Antibody Fv mutants against a bacterial single-stranded DNA-binding protein

A phenylalanine sits on a beta strand of the single-stranded DNA-binding protein from Pseudomonadota, offering its ring among aliphatic and polar neighbours. An antibody Fv was modelled against this surface and then mutated. All structures were computational predictions, and all outcomes came from evaluating their interfaces, not from measurement.

Target sequence: MGLNKFLFTGNLTRDAEIASTTGDRARALIRLAVNDVWTDEQGQRHERANFFNITVWGSDAENAAKYLGKGSLIFVEGRLASTEWEKDGEKRYGTDLVATQIQYVDTKKPGSDNA

Starting Fv: VH: QVQLQQSDAELVKPGASVKISCKASGYPFGLFSMHWAKQKPEQGLEWIGYINPKNGNTKYNEKFKGKATLTADKSSSTAYMQLNSLTSEDSAVYFCKRSVFAHWGQGTTLTVSS VL: DIQMTQSPASLSVSVGETVTITCRASENIFNILAWYQQKQGKSPQLLVYAASNLRDGVPSRFSGSGSGTQYSLKINSLQSEDFGSYYCQHYSFTSLTFGGGTRLEIK

Backbone model:
Amino acid sequence: MGLNKFLFTGNLTRDAEIASTTGDRARALIRLAVNDVWTDEQGQRHERANFFNITVWGSDAENAAKYLGKGSLIFVEGRLASTEWEKDGEKRYGTDLVATQIQYVDTKKPGSDNA
Amino acid sequence: QVQLQQSDAELVKPGASVKISCKASGYPFGLFSMHWAKQKPEQGLEWIGYINPKNGNTKYNEKFKGKATLTADKSSSTAYMQLNSLTSEDSAVYFCKRSVFAHWGQGTTLTVSS
Amino acid sequence: DIQMTQSPASLSVSVGETVTITCRASENIFNILAWYQQKQGKSPQLLVYAASNLRDGVPSRFSGSGSGTQYSLKINSLQSEDFGSYYCQHYSFTSLTFGGGTRLEIK
Repeated sequence: MGLNKFLFTGNLTRDAEIASTTGDRARALIRLAVNDVWTDEQGQRHERANFFNITVWGSDAENAAKYLGKGSLIFVEGRLASTEWEKDGEKRYGTDLVATQIQYVDTKKPGSDNA
Repeated sequence: QVQLQQSDAELVKPGASVKISCKASGYPFGLFSMHWAKQKPEQGLEWIGYINPKNGNTKYNEKFKGKATLTADKSSSTAYMQLNSLTSEDSAVYFCKRSVFAHWGQGTTLTVSS
Repeated sequence: DIQMTQSPASLSVSVGETVTITCRASENIFNILAWYQQKQGKSPQLLVYAASNLRDGVPSRFSGSGSGTQYSLKINSLQSEDFGSYYCQHYSFTSLTFGGGTRLEIK
């Protein structure tokens, strides 16, 4: 049995949104900015943002879409899943990040800036 | 704005029980875990446990099992901590805090005195 | 169980000095660590999360660093409002663990 886990703390770069799925399970997409911060040999502080698309299922997806707007801060764990599909006779490959648990830390209401 | 308003200071006798409240406002109460911590001046902060207000699920620091009972009332957006069989060792300031880090209540001072 | 050892327990310093407070974890905590400031008579206030990320509104004279088992909070050019107690905190999906605290006092 291999080890397969990610842990992120980060901010949503856009409102979480419900996506279409096969079957009755809700699915939501979260785009999360996760910052790396380090200090170089000269004592200078550097920062790099990484951006990840995270899939959320079920009631967690429904809650995310309702309550996690752009700028919301979360602590999330999950697993990586390889994906494979066919387009125009060619196999295509990808990687999904699938949340297994989400802790809301600070929320910003979806779409509130436009109301 | 997020606010966690805790109940007033308590002065109680040994052997009694007390129920400390933490009323939340400014956010969707059921979506955030509520944690509790104990602080004695010379012993720092200790984590007591948390409750998920949506379903009532709890987890406790082993040290506080049997001492503390955590509950939540979604209709009033209030989390509660009951402390039983009080001794002088339970005299401390108790905090509620929202989620794994960030927002804290103002604290509730408990004094257990004969 | 993860244990957090924080040092020093107390420190007397003057305004304008630079201070470093350290936390050592009993095992690798993968930067899952927060720092708090607590003024006397008040609740803790978040300074840093995920070891190095400053909470919005926290002055840039504060910085968090570290990895593995060793973490630090640095305060450059102390201001009078920075005196108080400081705590590190490891966080997980199952538990929280606090360091013993550092009391920062005016010399």

Binder residues carry H: or L: for the heavy or light chain, numbered sequentially along each. Target residues, such as that phenylalanine, F75, have no prefix. At the start, CDR-H3 and CDR-L3 covered F75 and nearby strand residues, while CDR-H1 lay against Y104 and the helical residues N63 and Y67. Each mutant was made from and compared with the reference, the best design up to that point.

The first mutant combined H:K54->T and L:S52->I. The lysine had grazed S59 and N63, while the serine lay against V37 and made a backbone hydrogen bond with R45. Predicted affinity was about the same, and neither mutation was kept. The threonine had no lasting contact and the isoleucine retained only V37, suggesting that the lost interactions counted for little here.

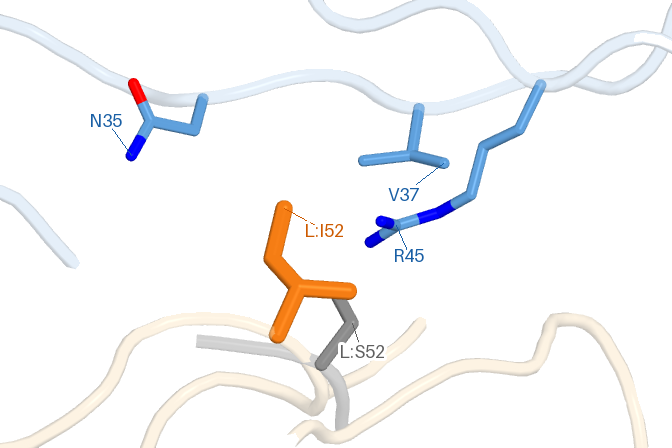
L:S52->I near V37 and R45, with the old side chain gray, the new one orange and target residues blue. These views use one predicted model apiece and draw its polar contacts as dashes; only those that persist from model to model count as bonds in the text.

L:R55->Y replaced a CDR-L2 arginine that had no persistent target contact. Predicted binding was stronger, and this mutant became the reference. The tyrosine rested against D106 and hydrogen-bonded to it, probably giving an idle position something to hold.

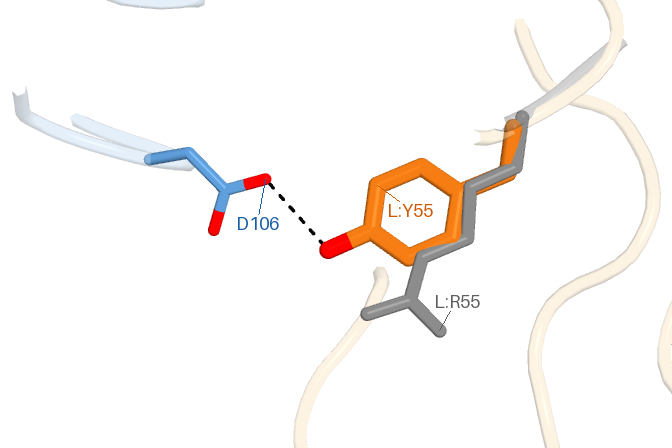
L:R55->Y beside D106.

H:L31->F and L:Y91->F came together. The leucine had nestled against N63, Y67 and Y104, and the tyrosine had touched F75 and hydrogen-bonded to T9. Predicted affinity fell sharply, and both were dropped. The complex could not be modelled reliably, so crowding by the new ring and loss of the hydroxyl remained only possible causes.

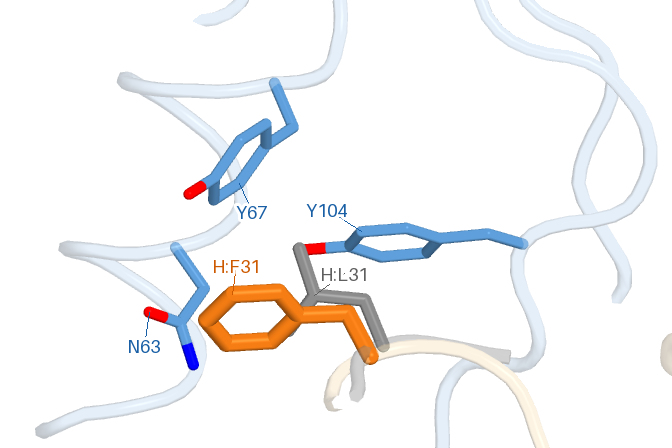
H:L31->F with N63, Y67 and Y104.

In CDR-H3, H:V100->L lengthened a side chain that touched F75 and Q103. The modelled interaction got weaker, so the valine stayed. Leucine kept F75 but traded Q103 for V105, and neighbouring H:F101 came off T9. The extra hydrocarbon apparently did not make up for leaving Q103.

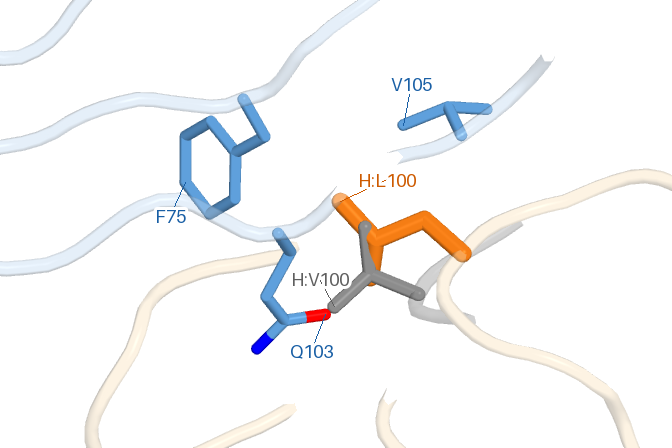
H:V100->L among F75, Q103 and V105.

H:F32->L and L:F93->L each replaced an aromatic ring. H:F32 had contacted Y104, V105 and T107, while L:F93 spread across L7, F75 to E77 and Q101 to Q103. This was a much poorer predicted binder and was discarded. H:L32 met only Q103 and Y104, L:L93 no longer reached L7, V76 or I102, and hydrogen bonds to Q103 and Y104 were lost or rearranged. Leucine probably filled one or both sites less well than a broad ring.

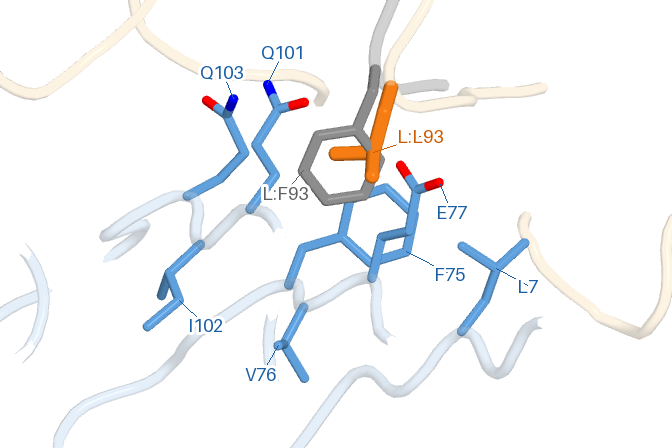
L:F93->L with L7, F75, E77 and Q103.

H:V100->K was paired with H:F101->L. The valine had touched F75 and Q103, and the phenylalanine T9, L73 and V105. Predicted affinity rose, and both mutations were carried forward. The lysine lay along F75 and V105 and hydrogen-bonded to Q103, while the leucine kept only V105. Among other shifts, H:K54 gained a salt bridge with D60 and H:S33 lost its bond to Q103. Lysine plausibly suited the site by combining a nonpolar stem with a polar tip, although neither mutation was tested alone.

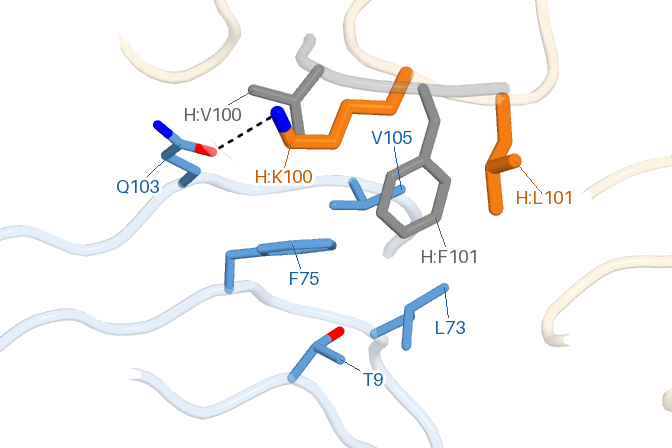
H:V100->K and H:F101->L with T9, L73, F75, Q103 and V105.

L:N31->S shortened a CDR-L1 residue resting on V37. Predicted binding was essentially unchanged, and the reference stood. Serine only brushed V37, so close packing there seemed to matter little.

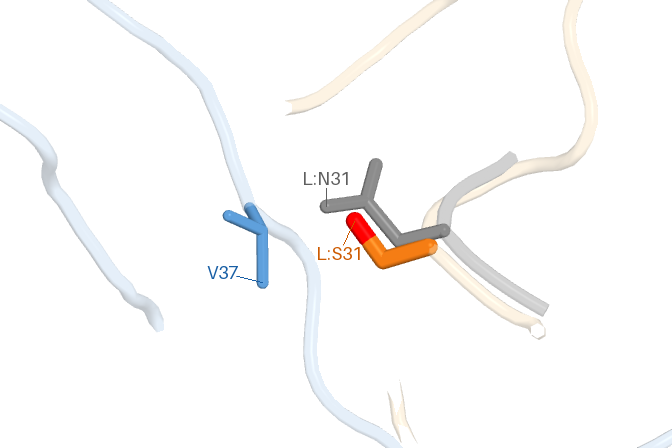
L:N31->S next to V37.

H:R98->D reversed the charge of the CDR-H3 residue that formed a salt bridge with D106. The modelled interaction got far weaker, and the arginine was retained. No dependable binding arrangement emerged, but replacing an attractive charge pair with neighbouring carboxylates was a likely cause.

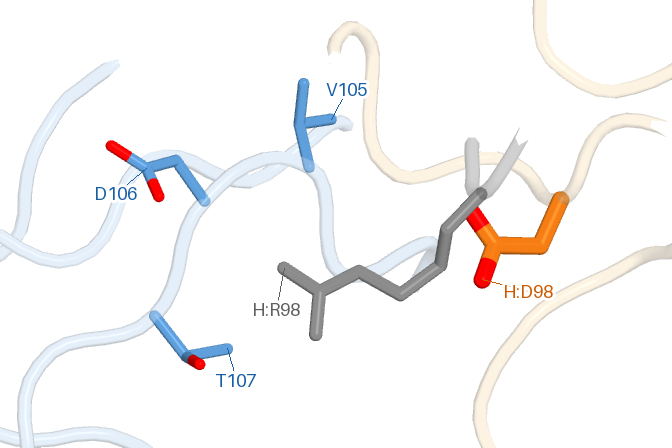
H:R98->D near V105, D106 and T107.

H:S33->Q came with L:Y55->R, which restored the starting residue there. By this stage the serine had no stable contact and the tyrosine only skimmed D106. The mutant was a better predicted binder and became the reference. The glutamine just reached Q103 and the arginine made no lasting contact, so the contacts did not explain the gain. The tyrosine's earlier role had apparently faded.

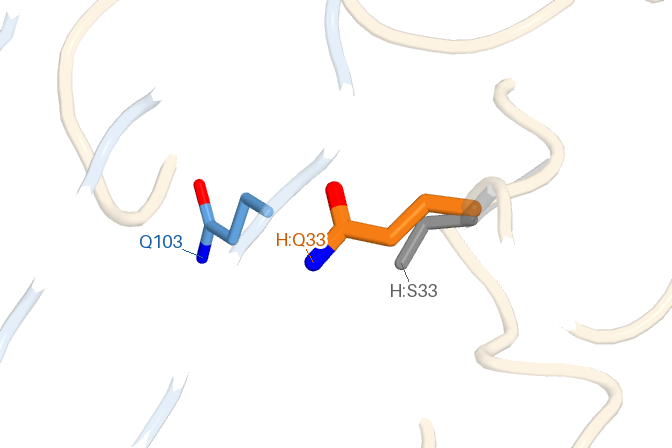
H:S33->Q beside Q103.

L:Y49->F removed a hydroxyl and L:F93->Y added one. The framework tyrosine had leaned on L73, while L:F93 covered L7, F75, E77, Q101 and Q103, with a backbone hydrogen bond to Q103. Predicted binding was much weaker, and the pair was dropped. L:F49 left the target. L:Y93 hydrogen-bonded to E77 but lost Q101 and the backbone bond, and the H:R98 salt bridge with D106 disappeared. These losses probably outweighed the new polar contacts, though either mutation could have been responsible.

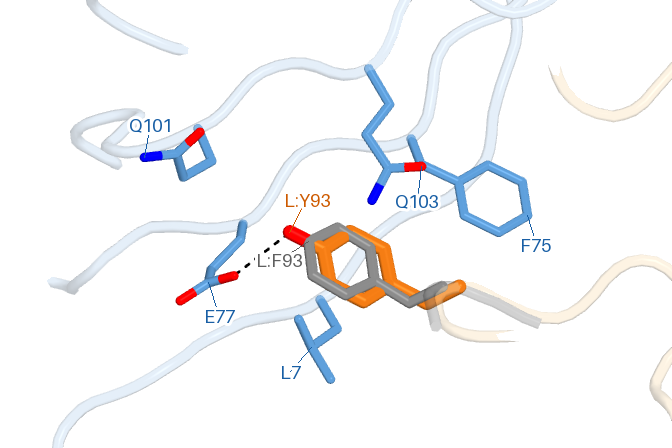
L:F93->Y with L7, F75, E77, Q101 and Q103.

H:F32->Y added a hydroxyl to the CDR-H1 ring lying against Y104 and T107. Predicted affinity fell steeply, so the phenylalanine stayed. Tyrosine kept both contacts and even hydrogen-bonded to T107, leaving the result unexplained by the contacts. One possibility was that taking the hydroxyl out of water cost more than the bond returned.

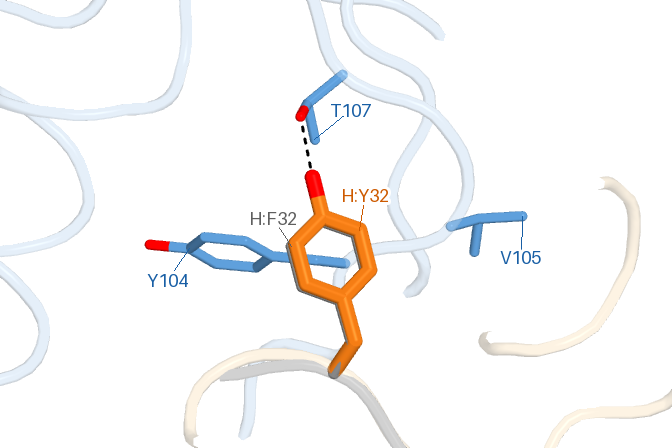
H:F32->Y near Y104, V105 and T107.

H:L31->Y was combined with L:F93->Y. The leucine had touched N63, Y67 and Y104, and the phenylalanine had occupied its patch around F75 and Q103. The result was a far poorer predicted binder and was not kept. H:Y31 hydrogen-bonded to D60, N63 and the Y104 backbone, but L:Y93 retained only F75. New hydrogen bonds again seemed unable to offset lost packing, although the larger residue at H:31 may also have carried a cost.

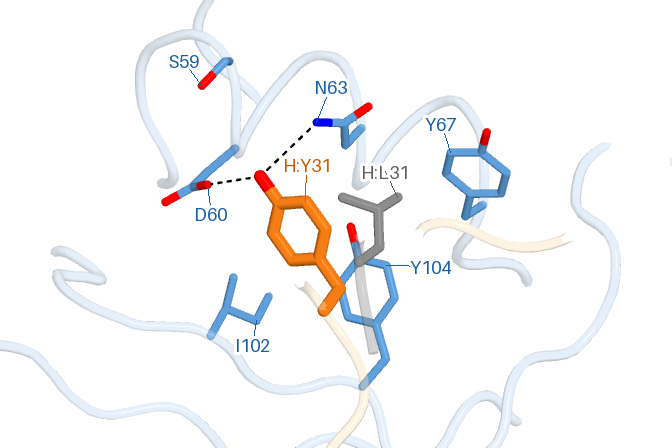
H:L31->Y with D60, N63, Y67 and Y104.

H:F32->Y was next tried with H:L101->P, changing residues that touched Y104 and T107, and V105, respectively. Predicted binding was far weaker, and the reference stood. The Fv could not be placed on the target with confidence. The tyrosine had been very costly alone, so any further harm from proline constraining CDR-H3 was uncertain.

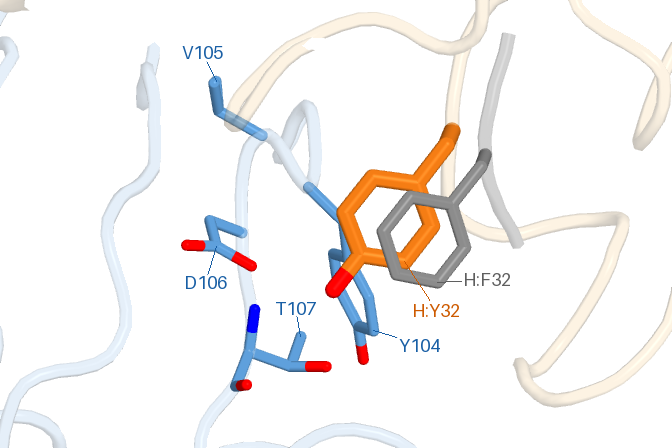
H:F32->Y laid onto the reference pose, near Y104, V105, D106 and T107.

H:K100->I and H:A102->I put branched side chains into CDR-H3. The lysine had contacted F75 and V105 and bonded to Q103, while the alanine had no steady partner. The modelled interaction got much weaker, and neither was adopted. H:I100 kept the nonpolar contacts but not the Q103 bond, H:I102 reached V105 and D106, and the H:K54 salt bridge was lost. As with leucine at H:100, leaving Q103 may have hurt, as may placing hydrocarbon against the charged D106.

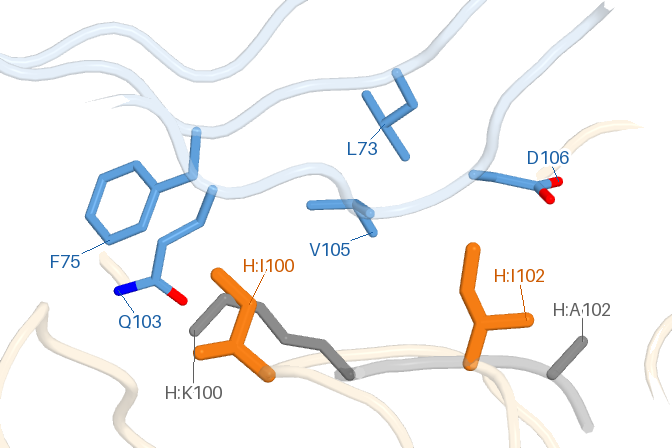
H:K100->I and H:A102->I with F75, Q103, V105 and D106.

L:S92->N altered a CDR-L3 residue in glancing contact with F75. Predicted affinity held about level, and the serine remained. Asparagine touched F75 just as lightly, its amide apparently finding no partner.

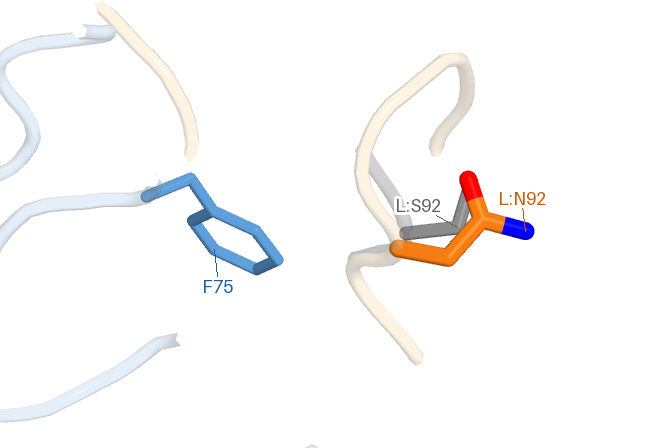
L:S92->N beside F75.

L:Y91->F and L:F93->M changed the flanking aromatics. Both had touched F75, and L:F93 also reached L7, E77, Q101 and Q103. Predicted binding was weaker, and the pair was set aside. L:F91 stayed on F75. Methionine kept L7, F75, E77 and the backbone bond but no longer packed against Q101 or Q103, while H:K100 left F75 and L:Y49 left L73. The flexible chain seemed a partial substitute for the ring, though its effect was not isolated.

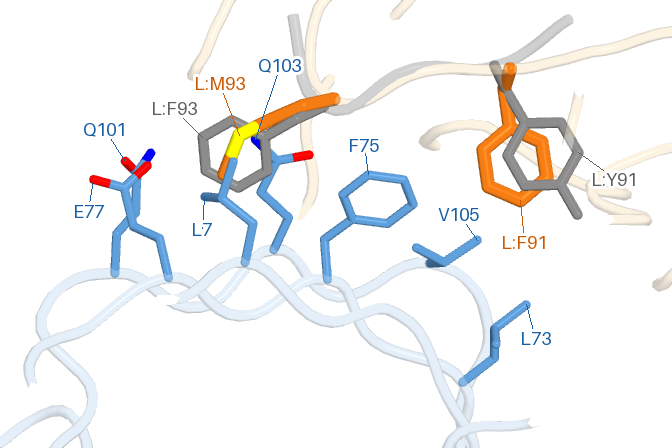
L:F93->M and L:Y91->F with L7, F75, E77, Q101 and Q103.

L:I32->Y and L:F93->I replaced a CDR-L1 isoleucine resting on T9 and the ring spanning L7, F75, E77, Q101 and Q103. Predicted affinity fell a long way, and both were rejected. The tyrosine still met T9, but L:I93 kept only F75 and the backbone bond to Q103. A short, branched side chain probably could not span that patch, although the tyrosine may have shared the blame.

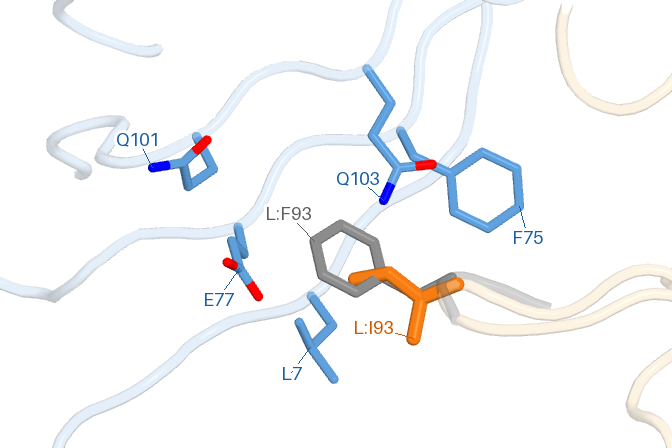
L:F93->I with L7, F75, E77, Q101 and Q103.

The best design overall carried H:S33->Q, H:V100->K and H:F101->L, with L:R55 back as it began. It was a far better predicted binder than the starting Fv, and its interface was modelled with confidence.

Final Fv: VH: QVQLQQSDAELVKPGASVKISCKASGYPFGLFQMHWAKQKPEQGLEWIGYINPKNGNTKYNEKFKGKATLTADKSSSTAYMQLNSLTSEDSAVYFCKRSKLAHWGQGTTLTVSS VL: DIQMTQSPASLSVSVGETVTITCRASENIFNILAWYQQKQGKSPQLLVYAASNLRDGVPSRFSGSGSGTQYSLKINSLQSEDFGSYYCQHYSFTSLTFGGGTRLEIK

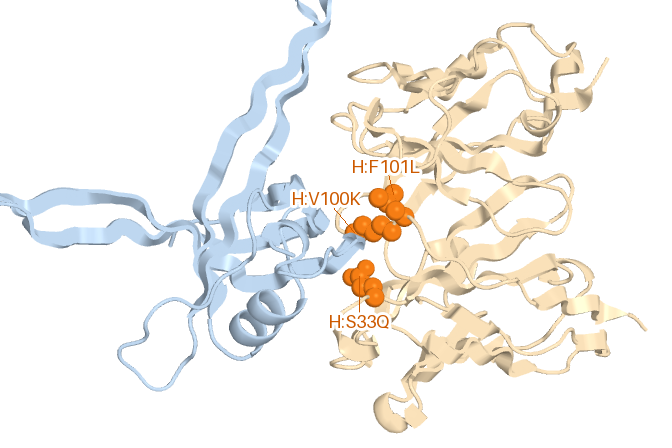
The final complex, with the target pale blue, the binder pale orange and side chains that differ from the start as orange spheres.

The predictions favoured a binder that covered the surface around F75 and V105 while satisfying the polar residues beside it. That meant phenylalanine at L:93 for broad packing, although it was only ever replaced alongside another mutation, and phenylalanine at H:32 against Y104 and T107. It also meant arginine at H:98 opposite D106, and lysine at H:100, together with leucine at H:101, to cross the nonpolar surface and reach Q103. Leucine at H:31 and tyrosine at L:91 completed the core, while L:31, L:52 and L:92 tolerated the changes tried. The predictions disfavoured an acid facing D106, leucine or isoleucine at H:100, and mutants with aromatics at H:31 or aliphatic replacements for the key phenylalanines. Adding a hydroxyl to either of those rings also went with much weaker predicted binding, even when it made a new hydrogen bond.